# Fitting a nanobody to a NUDIX domain

A phenylalanine on a helix marks this site on the target, a NUDIX domain-containing protein from Halobaculum. Around it lie loops, a strand carrying a second phenylalanine, and several acidic side chains. The binder is a nanobody, and each step edits the best design so far. All the structures and binding effects described here come from computation, and none has been measured.

Target sequence: MADSYVVNVDAAVYRLRDGDPEYLLIERGAEEEHAGGTLGLPGGTMEAAPGDSDPIESTVRRELMEEVAVEVDGVRVVTSGVFELDTGEPCLNVVCLAEHATGDPYPATPDEVAAVGWYTLDRVADDEDVPGFTRGHVEAAEAKRSRID

Starting nanobody: QVQLVESVGGLVQPGDSLRLSCAASGPSFRADIVAWFRQVPGKEREFVSHIDFKGITEYADSVEGRFTISRDSAKRTVYLQMNTLAPEDTAAYYCAAAPYFASLRNNPRAAQSWGQGTLVTVSS

Folding the sequences together gives this model.
């Protein structure tokens, strides 16, 4: 039997300021408390039932509203990868690109999100609190965004 | 995927020092954590040390105080300085890489990439 996968969906949400993209990053609280300050994409585990349609998009929209209180347009898959959770379960991580539509982001679920903010590409590249995992996904998202224009 | 290449190991005498390196290449930034493991033939691979993307380190009890892990981000290389080597340190040494959220010490299966291994022999 093939193992079942946990599916996680992350959203690279962008906005344009003077024609330049900025991406929405969060700091998770967790251990939720461990050494704080690590920045990532908003997102979470896909929760879908048989008969649901567009579960990746609906997960993106639900997690964004729950975590940071924003709505988006144009959810598109950018990349995916497999890793193993600490539970030993395999995880398919799906990264999506989406354009910010409405809402001023804030930590709407403070137990899970300690901070949220808009980051320029230069800051994503240079900020010591941005791990390579996050930086690589923002770069992939930006490559896709720029081709759509 | 990140590709990892360990430096050539060596044959040394007890009390000697040796420095290993683990060079990362590839488009992926899935090497936020780099860890060293070692394996004696017929035994399970054991954790030696790790360093994360912020430079925070951990060491196995058996090597703490003798081994030092460090990272040169500009060269995308992690080093393991092994001082006061003893015959018990004889093993194949492997580096491994994982995303920042992984716990390679507790779950080596979380590794996204492994090096090919390099042999360190300390004379008995």
């Amino acid at each position: 039997m093939a193992d079942s996968y946990v599916v996680n969906v992350d959203a690279a949400v962008y906005r344009l300021r003077d024609g330049d993209p900025e991406y929405l990053l969060i700091e998770r609280g967790a251990e939720e408390e461990h050494a704080g300050g690590t920045l990532g994409l908003p997102g979470g585990t896909m929760e879908a039932a048989p008969g649901d349609s567009d579960p990746i998009e609906s997960t993106v929209r639900r997690e964004l509203m729950e975590e940071v209180a924003v709505e988006v347009d144009g959810v598109r898959v950018v990349t995916s990868g497999v890793f193993e959770l600490d539970t030993g379960e395999p995880c398919l991580n799906v990264v999506c690109l989406a354009e910010h539509a409405t809402g001023d982001p804030y930590p709407a679920t403070p137990d899970e999100v300690a901070a949220v903010g808009w980051y320029t590409l230069d800051r994503v590249a240079d900020d010591e609190d941005v791990p390579g995992f996050t930086r690589g996904h923002v770069e992939a998202a930006e490559a896709k965004r720029s081709r759509i224009d | 995927q990140v590709q990892l290449v360990e430096s050539v190991g060596g044959l040394v005498q007890p009390g000697d020092s040796l420095r290993l390196s683990c060079a990362a290449s590839g488009p992926s930034f899935r090497a936020d954590i780099v860890a060293w493991f070692r394996q004696v033939p017929g035994k399970e691979r054991e954790f030696v040390s790790h360093i994360d993307f912020k430079g925070i380190t951990e060491y196995a009890d058996s090597v703490e105080g003798r081994f030092t892990i460090s990272r040169d981000s500009a060269k995308r290389t992690v080093y393991l300085q092994m001082n006061t080597l003893a015959p018990e340190d004889t093993a194949a040494y492997y580096c491994a890489a994982a995303p920042y959220f992984a716990s390679l010490r507790n779950n080596p299966r979380a590794a996204q990439s492994w090096g090919q291994g390099t042999l360190v022999t300390v004379s008995s």

Numbering runs sequentially along each chain, with no antibody scheme. The helix phenylalanine is the target's F133, which two of the nanobody's binding loops, CDR1 and CDR3, both touch. CDR2 meets the target's loops around T38 and D129.

## CDR3 and the target's phenylalanines

Step 1 makes three CDR3 edits: F101E, N107H and R109N. The binder's F101 rests against the target's F83 and F133, while N107 hydrogen-bonds to the target's E84 and R109 grazes it. Predicted affinity decreases sharply, and the variant has no reliable placement on the target. Putting a carboxylate against two hydrophobic rings is a plausible cause, though the other edits may contribute.

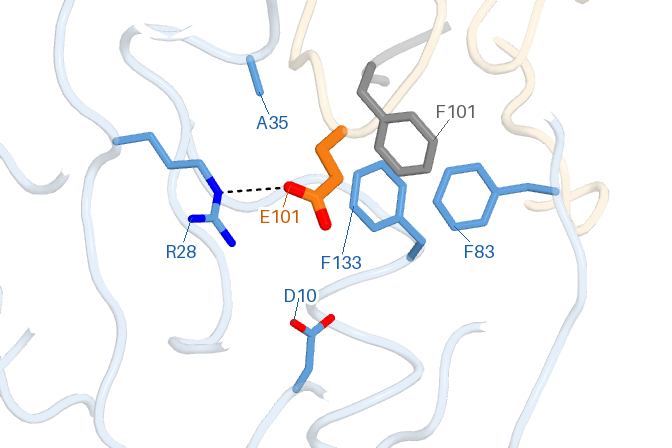
F101E, with the old side chain in gray, the new one in orange, and target residues including F83 and F133 in blue. The close-ups each come from a single predicted structure, whose polar contacts are dashed; only those that persist from model to model count as bonds in the text.

Step 2 pairs Y100S with F101T. The binder's Y100 lies against the target's T38, P131 and F133, beside F101's contact with F83 and F133. The result is a large decrease in predicted affinity, with no dependable structure of the complex. Two small polar side chains probably cannot cover the surface that two rings do.

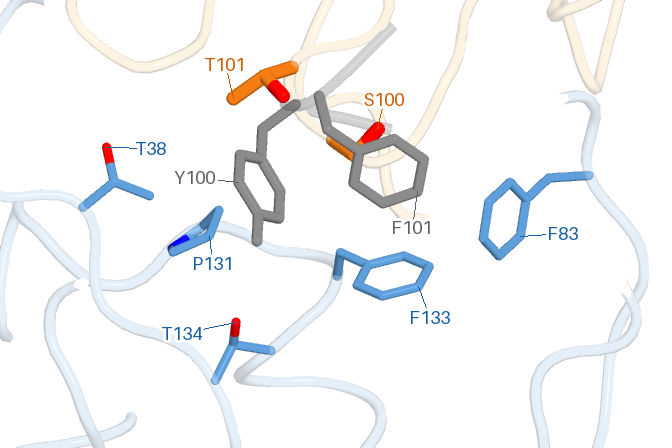
Y100S and F101T laid onto the earlier pose, near the target's T38, F83, P131 and F133.

## CDR1 at the start of the helix

Step 3 combines F29P, D32A and R109I. The binder's F29 touches the target's G132 and G136 and shares a backbone hydrogen bond with F133. D32 sits against the target's P131 and G132 and hydrogen-bonds to the backbone of G132 and F133, while R109 skims E84. Predicted affinity decreases steeply, leaving the binding geometry uncertain. Alanine cannot make aspartate's side-chain hydrogen bonds, and proline restricts the backbone, so either could unsettle CDR1.

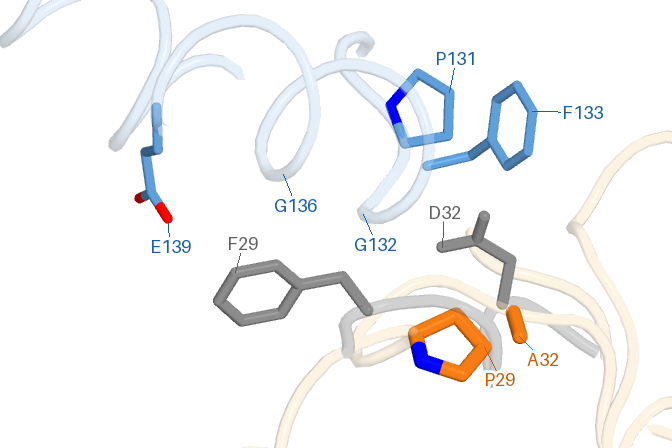
F29P and D32A on the earlier pose, beside the target's P131, G132, F133 and G136.

In step 4, D32Q and R109L change the same aspartate at the target's G132 and F133 and the same arginine near E84. Predicted affinity again decreases greatly, and no convincing complex emerges. Glutamine can hydrogen-bond, but it is longer and neutral, which may suit this backbone poorly. Its effect cannot be separated from that of R109L.

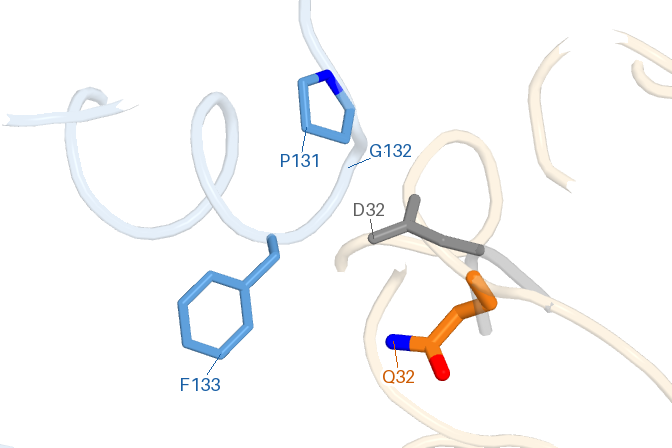
D32Q overlaid on the earlier pose, with the target's P131, G132 and F133.

Step 5 brings F29K, P99A and Y100F. All three original residues meet the target's F133, F29 through its backbone and the other two by close packing. A large decrease in predicted affinity follows, without a trustworthy pose. Disturbing several neighbors of F133 at once may be too much, although no single edit can be blamed.

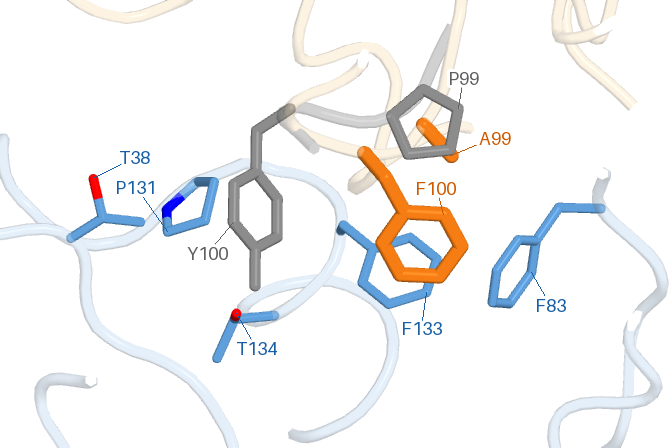
Y100F and P99A placed on the earlier pose, facing the target's T38, F83, P131 and F133.

## The stretch from D129 to F133

Step 6 introduces R30S, K54M and F101Y. The binder's R30 brushes the target's G81, F133 and H137, K54 forms a salt bridge with D129, and F101 contacts both target phenylalanines. Predicted affinity decreases by a wide margin, and the new contacts cannot be established. Methionine gives up the charge pair and tyrosine adds a hydroxyl at a hydrophobic contact, so both are candidate causes.

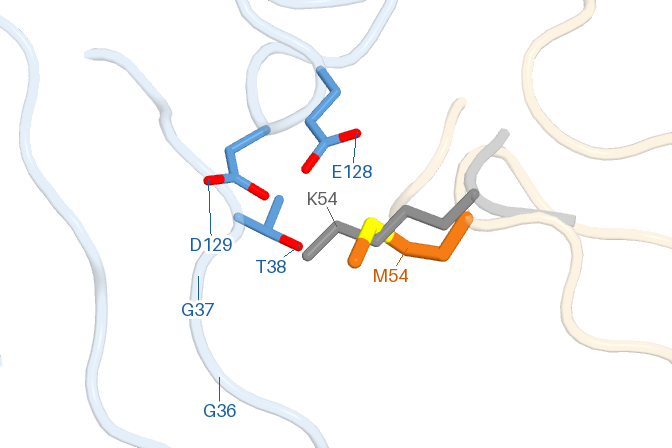
K54M on the earlier pose, near the target's G37, T38, E128 and D129.

Step 7 is D32V alone, replacing the aspartate that bonds to the backbone of the target's G132 and F133. This one edit decreases predicted affinity sharply and leaves no credible pose. The first turn of a helix typically exposes backbone NH groups, which are good partners for a carboxylate. Valine offers them nothing, the likely reason for the loss.

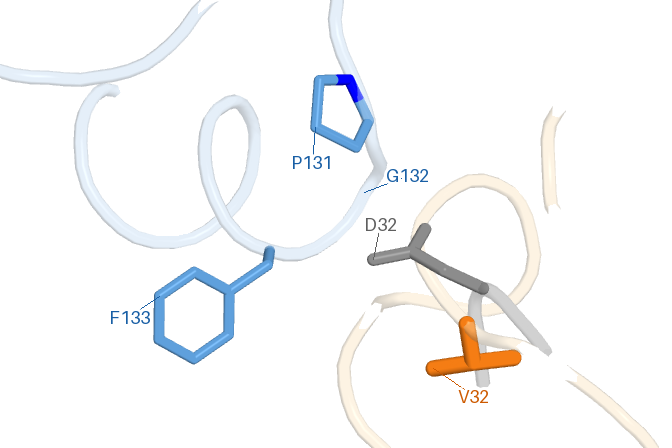
D32V superimposed on the earlier pose, next to the target's P131, G132 and F133.

Step 8 applies F53L, P99S and F101L. The binder's F53 spreads across the target's T38, D129, V130 and P131, while P99 touches F133 and F101 touches F83 and F133. The decrease in predicted affinity is large, and the nanobody's position becomes uncertain. Leucine stays hydrophobic but lacks a ring's broad face, which may matter here, as may the loss of proline's rigidity.

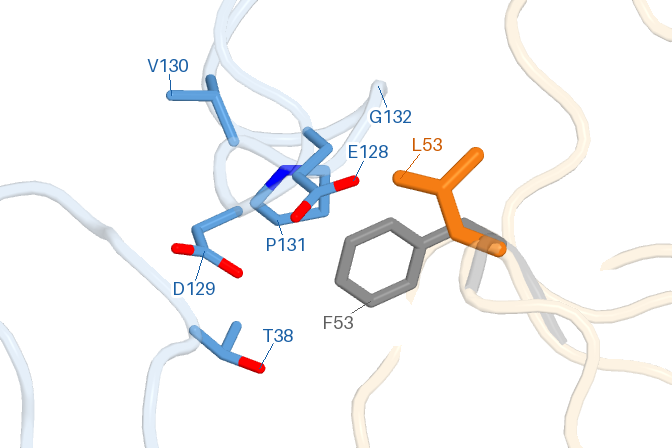
F53L laid onto the earlier pose, against the target's T38, D129, V130 and P131.

Step 9 makes K54Y and R109E, changing the lysine paired with the target's D129 and the arginine at the edge of E84. Predicted affinity decreases heavily, with no reliable complex to inspect. Both edits remove positive charge near acidic target residues, and one adds a negative charge, so electrostatics is a reasonable explanation.

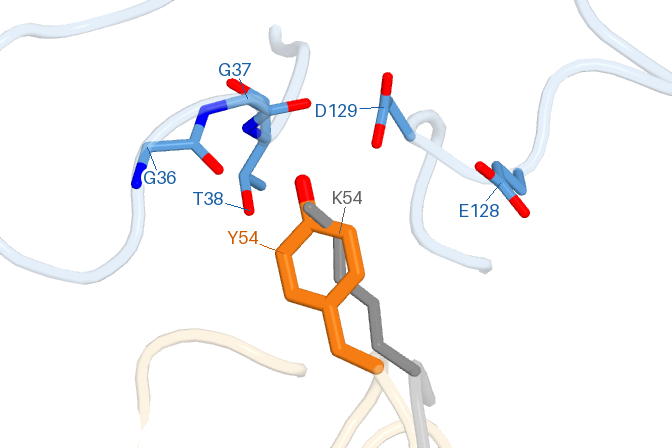
K54Y on the earlier pose, with the target's G37, T38, E128 and D129.

## Along the helix and the strand

Step 10 is F29Y, adding a hydroxyl to the residue that lies on the target's G132 and G136 and bonds to the backbone of F133. Predicted affinity increases, and this becomes the best design so far. Y29 makes only glancing contact with G132 and F133, so the contacts do not explain the gain.

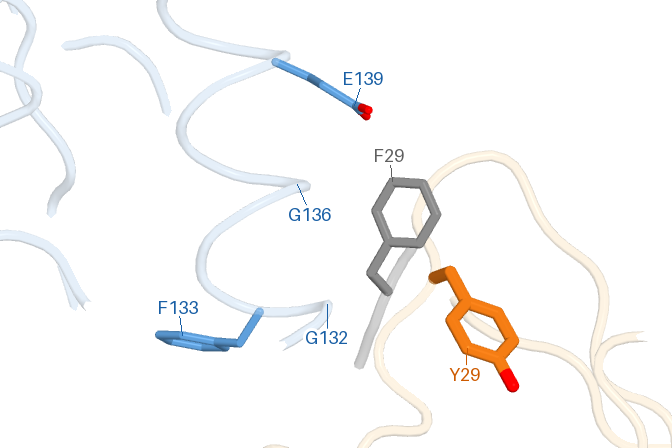
F29Y beside the target's G132, F133, G136 and E139.

Step 11 builds on it with Y29E, S103N and R109H. The binder's Y29 skims the target's G132 and F133, and S103 skims D86. In this design R109 lies against the target's E84 and forms a salt bridge with it. The edits bring an increase in predicted affinity, and all three carry forward.

E29 now rests on the target's F133, while N103 still only brushes D86. H109 stays against E84, trading the salt bridge for a hydrogen bond to the backbone of D86. Either new contact could help, but the credit cannot be divided.

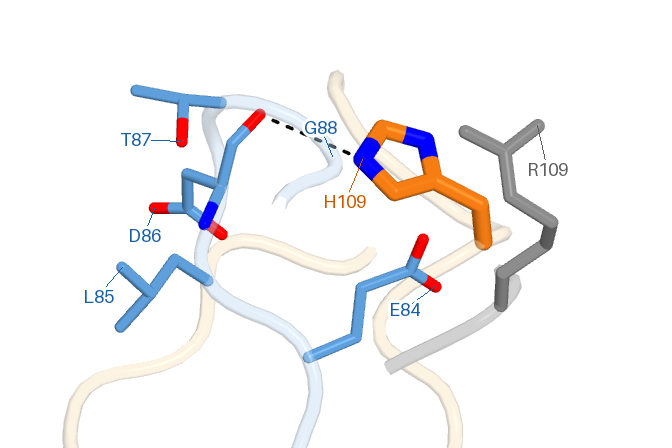
R109H near the target's E84, L85 and D86.

Step 12 tries E29F, R30G and H109R. Beforehand, E29 touches the target's F133, R30 hydrogen-bonds to the backbone of V82, and H109 engages E84 and D86. Predicted affinity is essentially unchanged, so the step 11 design stays.

F29 covers the target's F133, G136 and H137, and the binder's S28 gains hydrogen bonds to the backbone of G132 and G136. Meanwhile, G30 has no stable contact and R109 hardly reaches E84. Gains along the helix may offset losses along the strand.

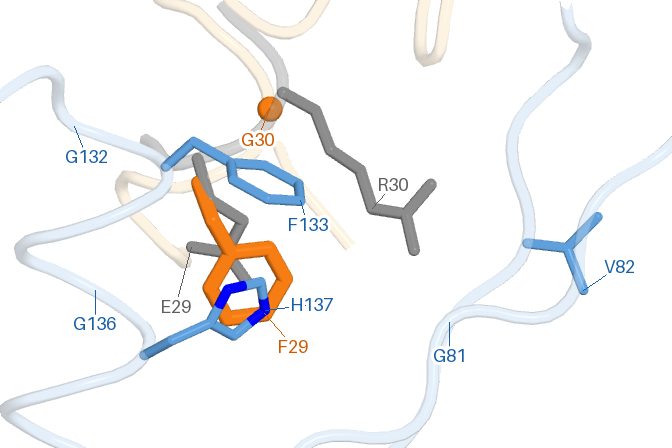
E29F and R30G with the target's V82, G132, F133, G136 and H137.

Step 13, A31L, enlarges a CDR1 residue that has no consistent contact with the target. Predicted affinity decreases drastically, and the pose is unresolved. Direct contacts cannot account for this. Perhaps leucine distorts the loop and displaces the neighboring D32.

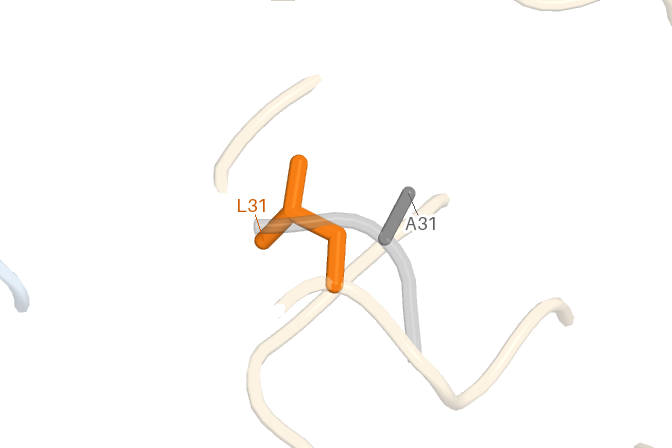
A31L on the earlier pose, with no target residue close enough to draw.

Step 14 is D32E, which keeps the charge but lengthens the side chain seated at the target's P131, G132 and F133. Predicted affinity decreases greatly, with no well-defined complex. Together with the alanine, glutamine and valine variants, this suggests that the helix backbone needs a carboxylate at just the reach of aspartate.

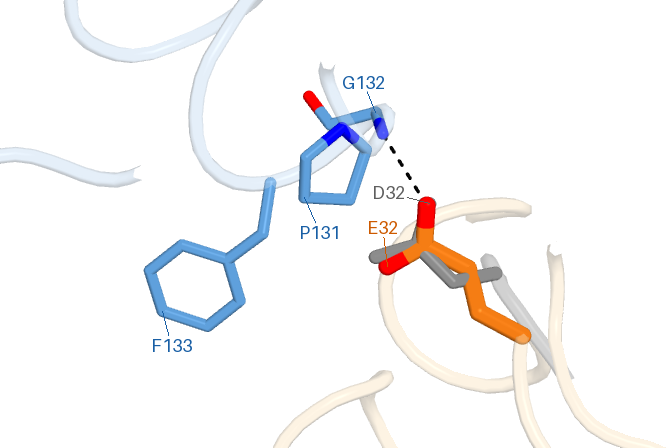
D32E at the target's P131, G132 and F133.

Step 15 combines R30Y and I56T. The binder's R30 hydrogen-bonds to the backbone of the target's V82, while I56, in CDR2, makes no lasting contact. Predicted affinity increases, and both edits join the best design so far.

Y30 settles against the target's F133, and T56 remains off the interface. Elsewhere, the binder's E29 extends onto G136 and H137, Q112 regains the hydrogen bond to V82's backbone that it has in the starting design, and H109 loses its packing against E84. An extra ring beside F133 is an appealing explanation, though an indirect effect of I56T remains possible.

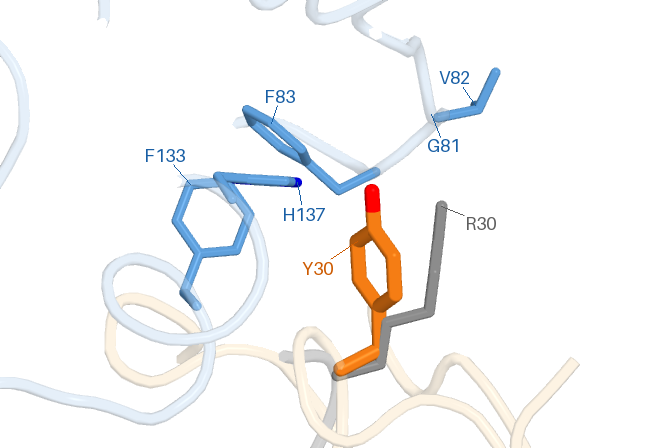
R30Y among the target's G81, V82, F83, F133 and H137.

## The target loops and the surroundings of F133

Step 16 makes K54V. Here the lysine lies against the target's D129, forms a salt bridge with it, and hydrogen-bonds to the backbone of G37. The edit causes a large decrease in predicted affinity. V54 holds no steady contact, presumably because it has neither the length nor the charge to link the two loops. The earlier methionine and tyrosine replacements lack that charge too.

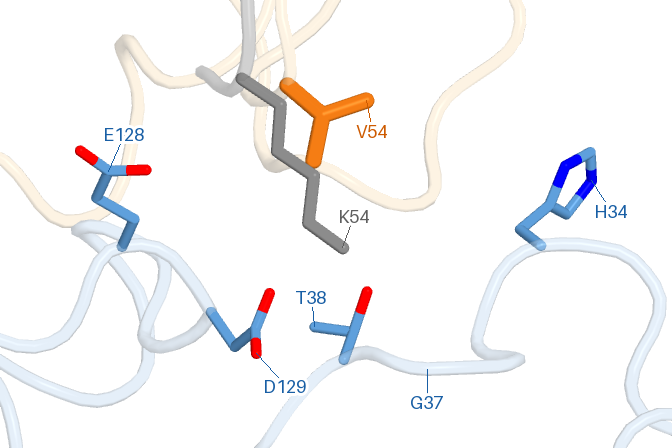
K54V near the target's G37, T38, E128 and D129.

Step 17, Y100M, replaces the ring lying on the target's T38, P131 and F133. Predicted affinity decreases, though less severely than in the previous step. M100 touches the same three residues, and the binder's P99 and A110 even gain contacts with the target's F83 and E84, respectively. A flexible chain probably fits this surface less well than a flat ring, despite having the same partners.

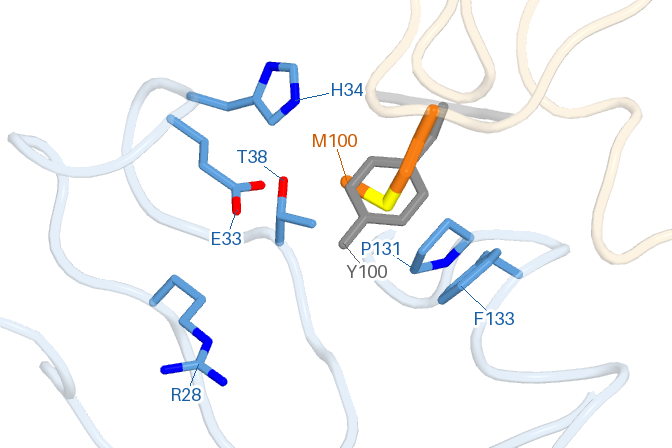
Y100M against the target's T38, P131 and F133.

Step 18 groups E29H, P99L and F101Y. The binder's E29 spans the target's F133, G136 and H137, P99 touches F133, and F101 meets both F83 and F133. Predicted affinity decreases steeply.

H29 keeps only F133, L99 reaches both phenylalanines, and Y101 keeps only F83. The binder's Q112 also loses its bond to V82. The bulkier leucine may push residue 101 away from F133, or the hydroxyl may be unwelcome, since F101Y also appears in step 6. Neither idea is tested alone.

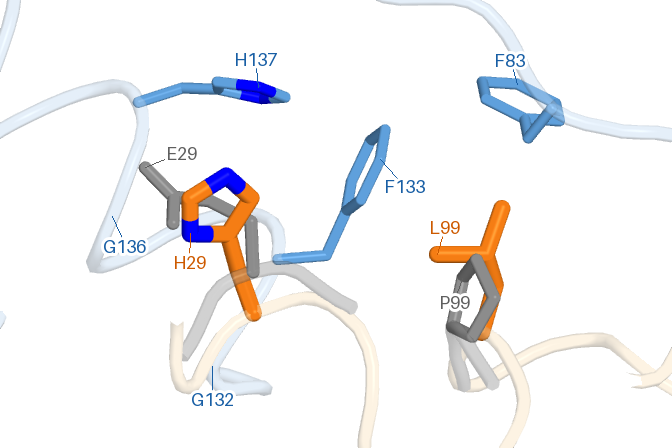
E29H and P99L with the target's F83, F133, G136 and H137.

## What this target wants

The best design overall comes from step 15. It differs from the start by F29E, R30Y, I56T, S103N and R109H, with a large increase in predicted affinity and a confidently modelled interface.

Final nanobody: QVQLVESVGGLVQPGDSLRLSCAASGPSEYADIVAWFRQVPGKEREFVSHIDFKGTTEYADSVEGRFTISRDSAKRTVYLQMNTLAPEDTAAYYCAAAPYFANLRNNPHAAQSWGQGTLVTVSS

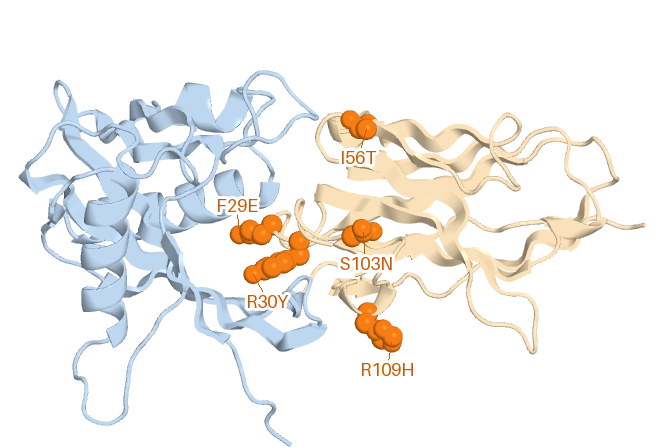
The final complex, with the target in pale blue, the binder in pale orange, and side chains that differ from the start as orange spheres.

The predictions favor two precise polar anchors on the binder: aspartate at 32 for the backbone of the target's G132 and F133, and lysine at 54 for D129 and the backbone of G37. They also favor a ring-rich surface over the target's T38, F83, P131 and F133, supplied by the binder's Y30, F53, P99, Y100 and F101. Of these five, only Y100 is tested by an edit on its own. The binder's Q112 adds a hydrogen bond to the target's strand at V82.

The room for change lies mainly at binder positions 29, 30 and 109, where several kinds of side chain appear in designs with maintained or increased predicted affinity. The predictions argue against replacing D32, even with glutamate, removing the charge at 54, putting a bulky residue at 31, or exchanging the central aromatic rings for small, charged or flexible side chains.